# Redesigning a minibinder against a PqqD family protein

The starting design was a 76-residue minibinder that laid its N-terminal loop along a strand of the target, a PqqD family protein from Longimicrobium, and covered the adjoining surface with its sheet and helix.

Target sequence: MTHARPLDATSRIVAAGDQVSTELEGEAVILHLGDGIYYGLNAVGARLWSLLEEPRAVAELRDALVADYEVDAETAERDVIELMDELMERGLVEPATDG

Starting design: QPASASLRPGPFRAGGIEFRILRVRKVDDMVEVTVEADYRKNGRPKRARVSARFDPNDPEGRRFFFEALIDAIRAQ

In silico complex, binder last:
């Protein structure tokens, strides 16, 4: 879809407005209000999701995983980018810009 | 301990409850969600249908919607 420019560590992302979510036992449940489709995030994904209540750079999300989960930065960055791509494809997050 | 994040579409199990969202509709300026839930009460399997409404323009309603829905299921 976005063939010209993939996400990188400087990309800023925020949770989209047309959804509701909650945390259940460390996991997240997200309902997209536009289409009624719902999703679950495992504990690691739920941690990232909580941070996206405000705009975050991929690098910030990566650093949170490194701090919390004893994962190396390269692996964490790749996992963050993969999740952000999935969330963006489903309309659950959107790019955040300074304007 | 895995450090990988994953996203799954429903249906799925959370908080000891397996649920499926059956309907999302607007009622006036509220959103109503109806779910069918499978859970256990006193060790016995149970199934219920419950509905909950929230004001999508109220930050508290948006934040706590599923929690309120889960509470309603467990009150069955």
């Amino acid at each position: 879809m976005t063939h010209a420019r993939p996400l990188d560590a400087t990309s800023r992302i925020v949770a989209a407005g047309d959804q509701v979510s909650t945390e259940l036992e460390g996991e997240a449940v997200i309902l997209h209000l536009g289409d009624g489709i719902y999703y679950g995030l495992n504990a690691v994904g739920a941690r990232l999701w909580s941070l996206l209540e405000e705009p975050r750079a991929v690098a910030e999300l990566r650093d949170a995983l490194v701090a919390d989960y004893e994962v190396d930065a390269e692996t964490a960055e790749r996992d963050v980018i993969e999740l952000m791509d999935e969330l963006m494809e489903r309309g659950l997050v959107e790019p955040a810009t300074d304007g | 301990q895995p450090a990988s994040a994953s996203l799954r579409p429903g249906p799925f199990r959370a908080g000891g409850i397996e649920f499926r969202i059956l309907r999302v509709r607007k009622v006036d300026d509220m959103v109503e969600v109806t779910v069918e839930a499978d859970y256990r009460k006193n060790g016995r399997p149970k199934r219920a249908r419950v509905s909950a409404r929230f004001d999508p323009n109220d930050p508290e309603g948006r934040r706590f919607f599923f929690e309120a829905l889960i509470d309603a299921i467990r009150a069955q």

Binder S6, R8 and G10 paired backbone to backbone with target N42, G40 and Y38, while binder L7 nestled among target Y39, L41, E86, L87 and R90. From the binder's sheet, F12, F19 and I21 gathered around target Y38, and from its helix, F66 lay across target S21, T22, V29 and L31.

All structures and binding outcomes here were computed, not measured. Each round applied its swaps to the running best binder.

Round 1. The loop swaps A3N and R8H likely made a tighter binder than the start. Binder H8 kept the backbone pairing with target G40, rested against G40 and L41, and added a hydrogen bond to E27, while binder N3 settled against target Y69. Either could have helped, and both were carried forward.

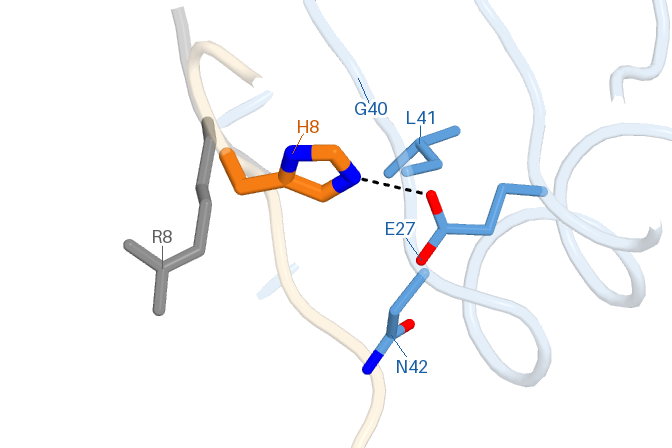
R8H beside target E27, G40, L41 and N42, with the old side chain gray, the new one orange and target residues blue. Dashes in these pictures mark polar contacts in a single prediction; the text goes by what most predictions agree on, which may be fewer bonds.

Round 2. Applied to the running best, the loop swaps S6R, H8Y and G15R were predicted to be about binding-neutral. Binder Y8 lay more fully against target E27, but R6 gave up serine's hydrogen bond to target N42, and R15 lost a backbone bond to target E25. Gains and losses may have cancelled, and nothing was kept.

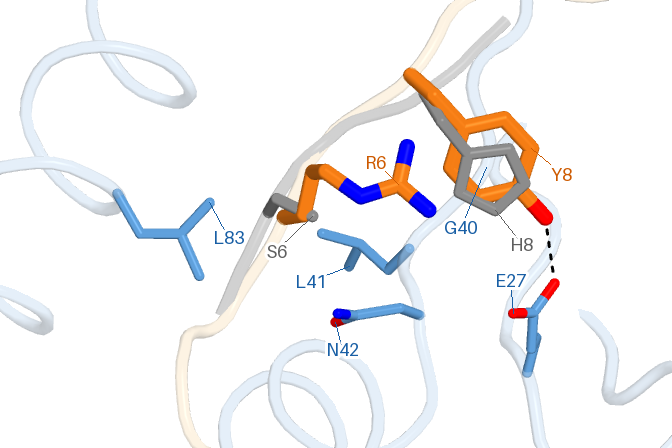
H8Y and S6R with target E27, G40, L41 and N42.

Round 3. With P2H, S6V and V24N, binding was expected to decrease. Binder V6 could not supply a side-chain hydrogen bond to target N42. On the binder's second strand, N24 bonded to the backbone of target G36 but left L31, possibly a poor trade of hydrophobic contact for polar. Position 2 had no lasting contact either way.

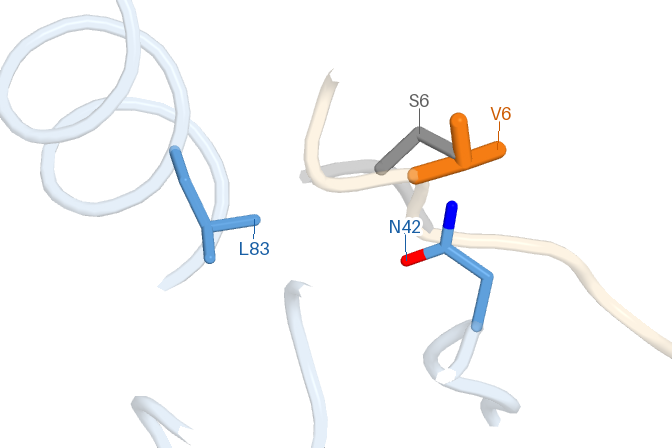
S6V with target N42 and L83.

Round 4. The predicted effect of L7Y and A14N on binding was negative. Of leucine's five target neighbours, binder Y7 retained only E86, suggesting that the larger, more polar ring fitted that niche poorly. Binder N14, on the first strand, gained contact with target L24, but the pair was discarded.

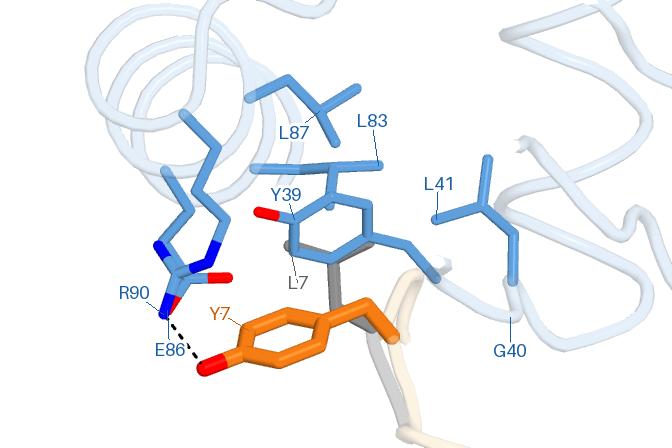
L7Y with target Y39, L41, E86, L87 and R90.

Round 5. For A5Y with S6E, predicted affinity fell. The binding geometry was too uncertain to read new contacts. Binder A5 had sat against target V44 and L83, where tyrosine might be crowded, and glutamate might not reproduce serine's short reach to target N42.

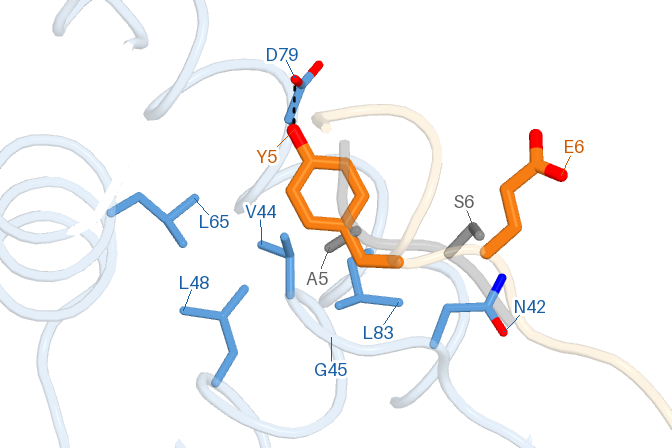
A5Y and S6E with target N42, V44, D79 and L83.

Round 6. The S6N and F66Q variant showed greatly reduced binding in the prediction and could not be placed reliably. It replaced both the serine bonded to target N42 and the helix phenylalanine then resting on target T22 and L24. Losing that broad nonpolar surface was a plausible cost, though the swaps were not separated.

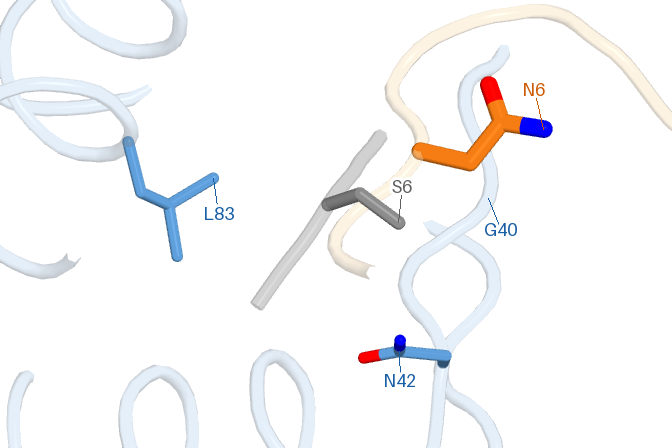
S6N with target G40, N42 and L83.

Round 7. N3L, P9R and K26F likely made the binder tighter. Where asparagine had met mainly target Y69, binder L3 reached a hydrophobic cluster of target V44, L65, Y69 and V71. Binder R9 leaned on target Y38 and bonded to its backbone, and F26, replacing an unengaged lysine on the second strand, covered target L33 and G36. Burying more nonpolar surface probably helped, and all three were kept.

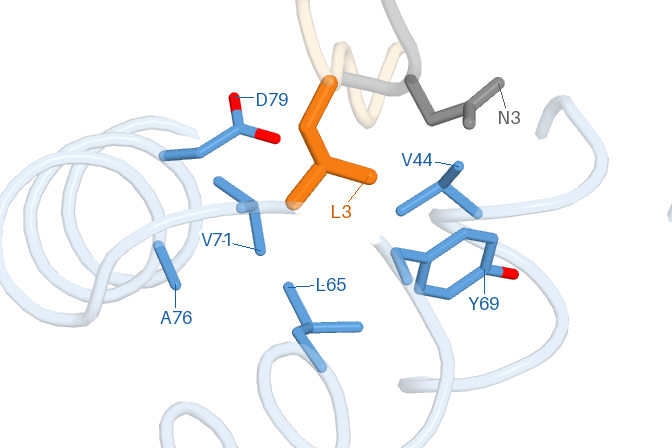
N3L with target V44, L65, Y69 and V71.

Round 8. Applied to this running best, A5S and H8Y were predicted to disfavor binding. Binder S5 lost alanine's contacts with target V44, L83 and D79 and only grazed N42, while binder L3 slid off target Y69 and V71 toward D79, V80 and L83. Y8 retained most of histidine's contacts, so the rearranged N-terminal stretch seemed the likelier cause.

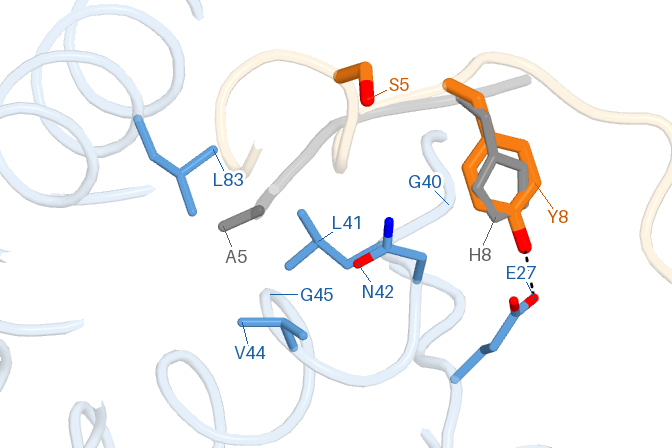
H8Y and A5S with target E27, G40, L41, V44 and L83.

Round 9. With S4P, S6R and F65E, binding was expected to increase. Binder P4 and R6 preserved the backbone bonds to target N42, and arginine lay against that residue in place of serine's side-chain bond. Proline may have stiffened the loop, while E65 put a charge at a helix position that was not engaging the target. All three were carried forward.

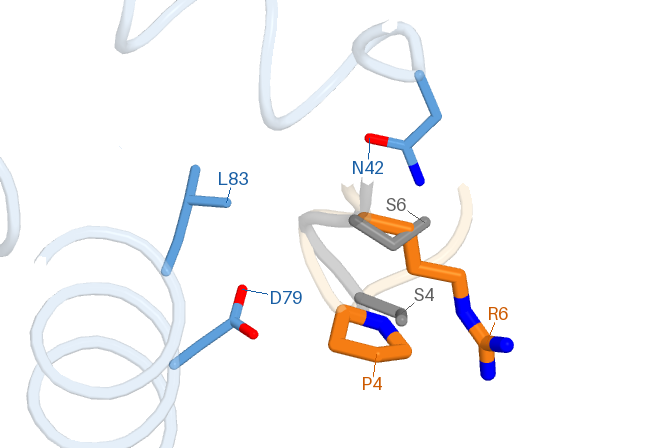
S6R and S4P with target N42, D79 and L83.

Round 10. The computed effect of H8Y, P56A and R63G on binding was negative. Binder Y8 gained packing with target E27 and loop residue A56 with target L33, but binder V24, F54 and R62 lost contacts with target L31, L33 and G17, respectively. Glycine tends to destabilize helices, so G63 may have loosened this side of the interface.

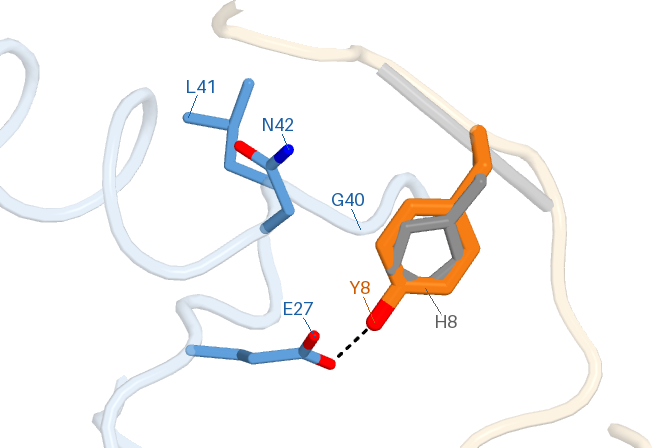
H8Y with target E27, G40, L41 and N42.

Round 11. For A5S, H8Y and P56A, predicted affinity rose, and the trio was kept. Binder S5 stayed against target V44 and hydrogen-bonded to D79 through both backbone and side chain. Binder Y8 both bonded to and rested on target E27, while A56 only brushed target L33. Two of these swaps had lost together in round 8, so the intervening changes, or A56, presumably altered how the loop sat.

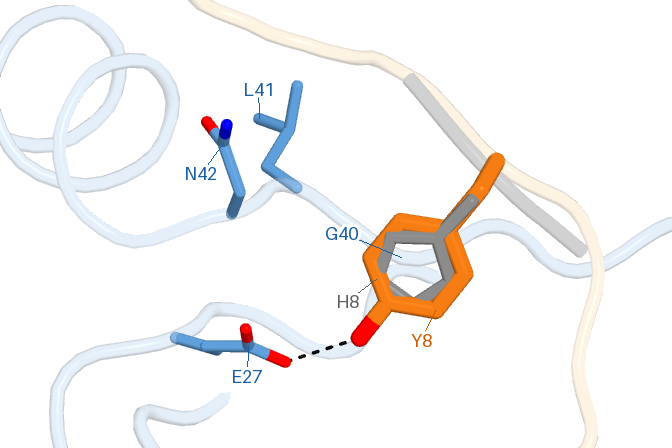
H8Y alongside target E27, G40, L41 and N42.

Round 12. The V24T and F66L variant showed sharply reduced predicted binding. Binder F66 had spanned target V20, S21, T22, V29 and L31, whereas leucine reached only T22. Binder T24 held on to target L31 and bonded to the backbone of G36, which made the missing ring the stronger suspect. Hydrophobicity alone seemed insufficient at position 66.

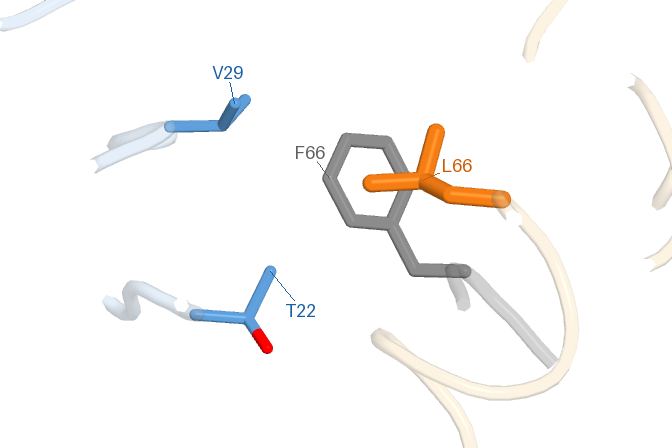
F66L with target T22 and V29, the old binder laid onto the new pose.

Round 13. L7A, R9L and I21V likely made a far looser binder, with no dependable placement. Alanine would leave the leucine niche largely empty, L9 could not form arginine's side-chain bond to target Y38, and V21 shortened a strand residue that had rested on that same tyrosine. Any of these could have contributed.

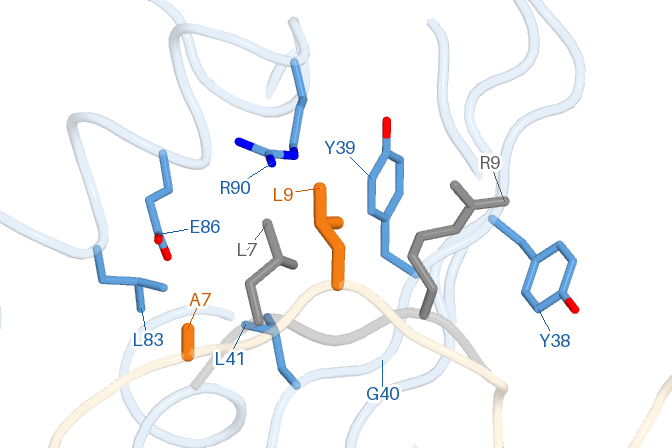
L7A and R9L with target Y38, Y39, L41 and R90, the variant laid onto the earlier design's pose.

Round 14. Applied to the running best, R9F and V24A strongly disfavored binding in the prediction. The pose was unresolved, but phenylalanine could not replace the hydrogen bond from binder R9 to the backbone of target Y38, and alanine offered target L31 and G36 less surface than valine had.

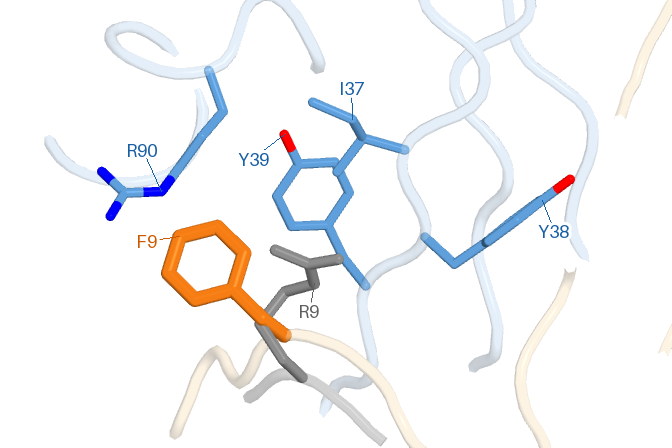
R9F with target I37, Y38, Y39 and R90.

Round 15. With S5A, R6L and Y8R, binding was expected to decrease steeply. Binder R8 formed a salt bridge with target E27 but lost tyrosine's packing against E27 and L41. Binder A5 dropped both bonds to target D79, and L6 lost the backbone pairing with target N42. One charge pair apparently could not repay losses all along the loop.

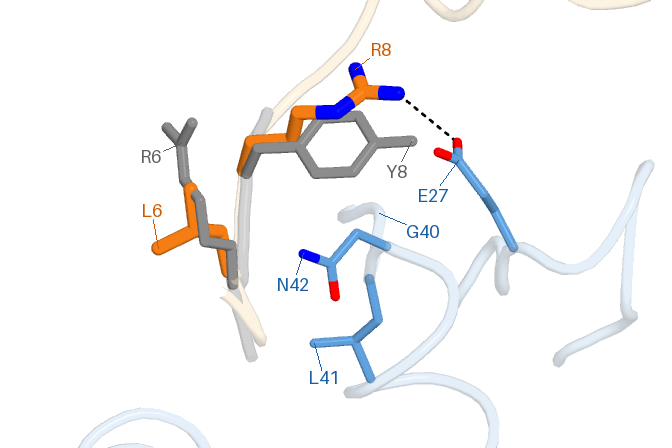
Y8R and R6L with target E27, G40, L41 and N42.

Round 16. The modelled effect of R6S, I21V and F66T on binding was strongly negative, and no trustworthy pose emerged. Serine had served at binder position 6 earlier, so suspicion fell more on the small, polar threonine replacing F66, and perhaps on the shorter V21 beside target Y38.

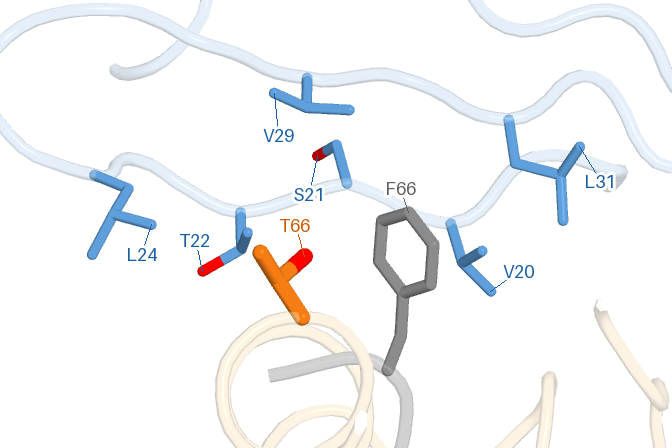
F66T with target V20, S21, T22, V29 and L31.

Round 17. For Y8F, R9S and G15F, predicted affinity fell a long way, and the new contacts could not be assigned. Binder F8 lacked a hydroxyl to offer target E27, and S9 lacked arginine's reach toward target Y38. A bulky F15 might also have distorted the loop whose backbone had bonded to target E25.

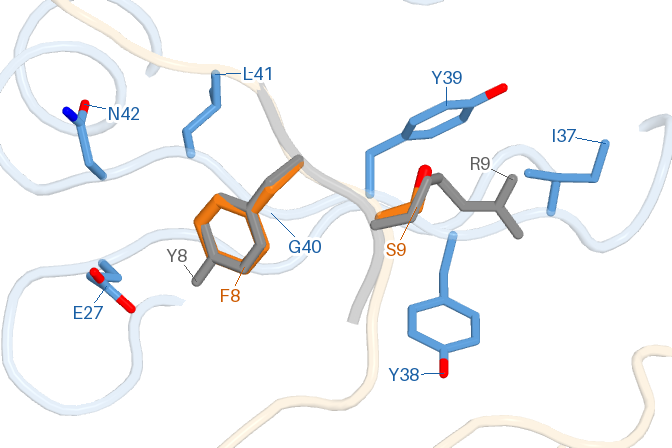
Y8F and R9S with target E27, Y38, Y39, G40 and L41.

Round 18. The A14N, V24T and F54M variant, altered on three strands, showed reduced computed binding. Binder N14 added a hydrogen bond to target E25, but neighbouring G15 lost its own. Binder T24 only skimmed target L31 and G36, and M54 lost phenylalanine's contact with target L33, so thinner packing probably contributed.

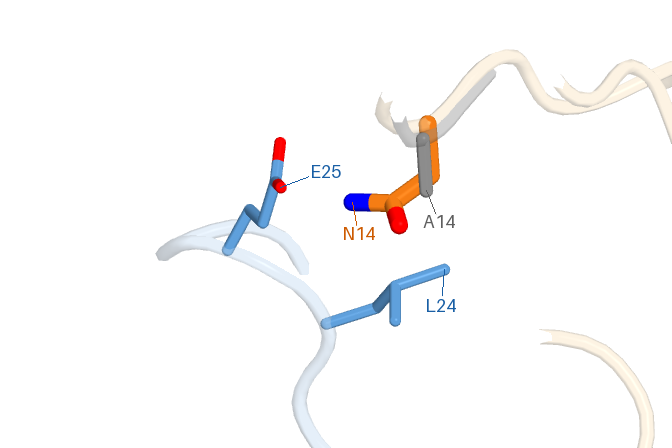
A14N with target L24 and E25.

Round 19. P2R, A14V and F66V likely made the binder much looser, and left its position uncertain. Binder P2 had rested on target Y69, and A14 on target L24 and E25, so either swap might have mattered. Valine was also probably too small to cover the patch beneath binder F66.

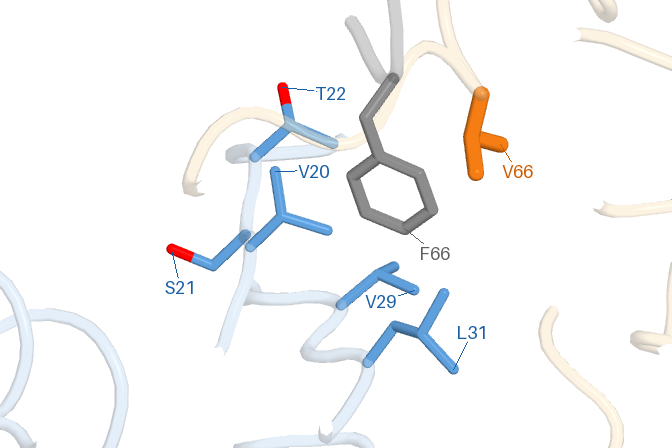
F66V with target V20, S21, T22, V29 and L31, the variant laid onto the earlier design's pose.

The overall best was the round 11 design, predicted to bind far better than the start and with a confidently modelled interface. Its net swaps were A3L, S4P, A5S, S6R, R8Y, P9R, K26F, P56A and F65E.

Final design: QPLPSRLYRGPFRAGGIEFRILRVRFVDDMVEVTVEADYRKNGRPKRARVSARFDANDPEGRRFEFEALIDAIRAQ

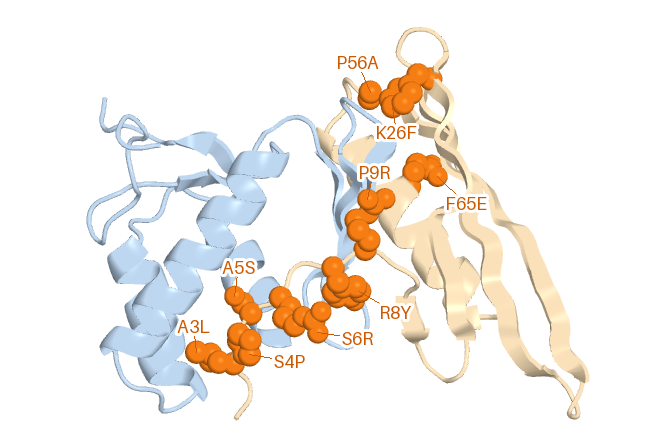
The final complex, with the target pale blue, the binder pale orange and side chains that differ from the start as orange spheres.

The predictions favored a binder loop whose backbone paired with target G40 and N42, anchored by leucine at position 3 against target V44, Y69 and V71 and by leucine at 7 among target Y39, L41, L87 and R90. They preferred a ring at binder position 8 that could hydrogen-bond to target E27, either histidine or tyrosine, and arginine at 9 reaching the backbone of target Y38. Binder position 5 did best small, with serine's bond to target D79 depending on its surroundings.

Beyond the loop, they favored hydrophobic cover of the target's strands by binder F12, I21, V24, F26 and F54, and especially by F66 across target V20, T22, V29 and L31. Every variant that replaced F66 or R9 fared far worse, and every one that replaced L7 or V24 also lost ground, although swaps always came in groups. On that evidence, the things to avoid were shrinking these anchors, enlarging L7, and trading broad packing for a single hydrogen bond or salt bridge.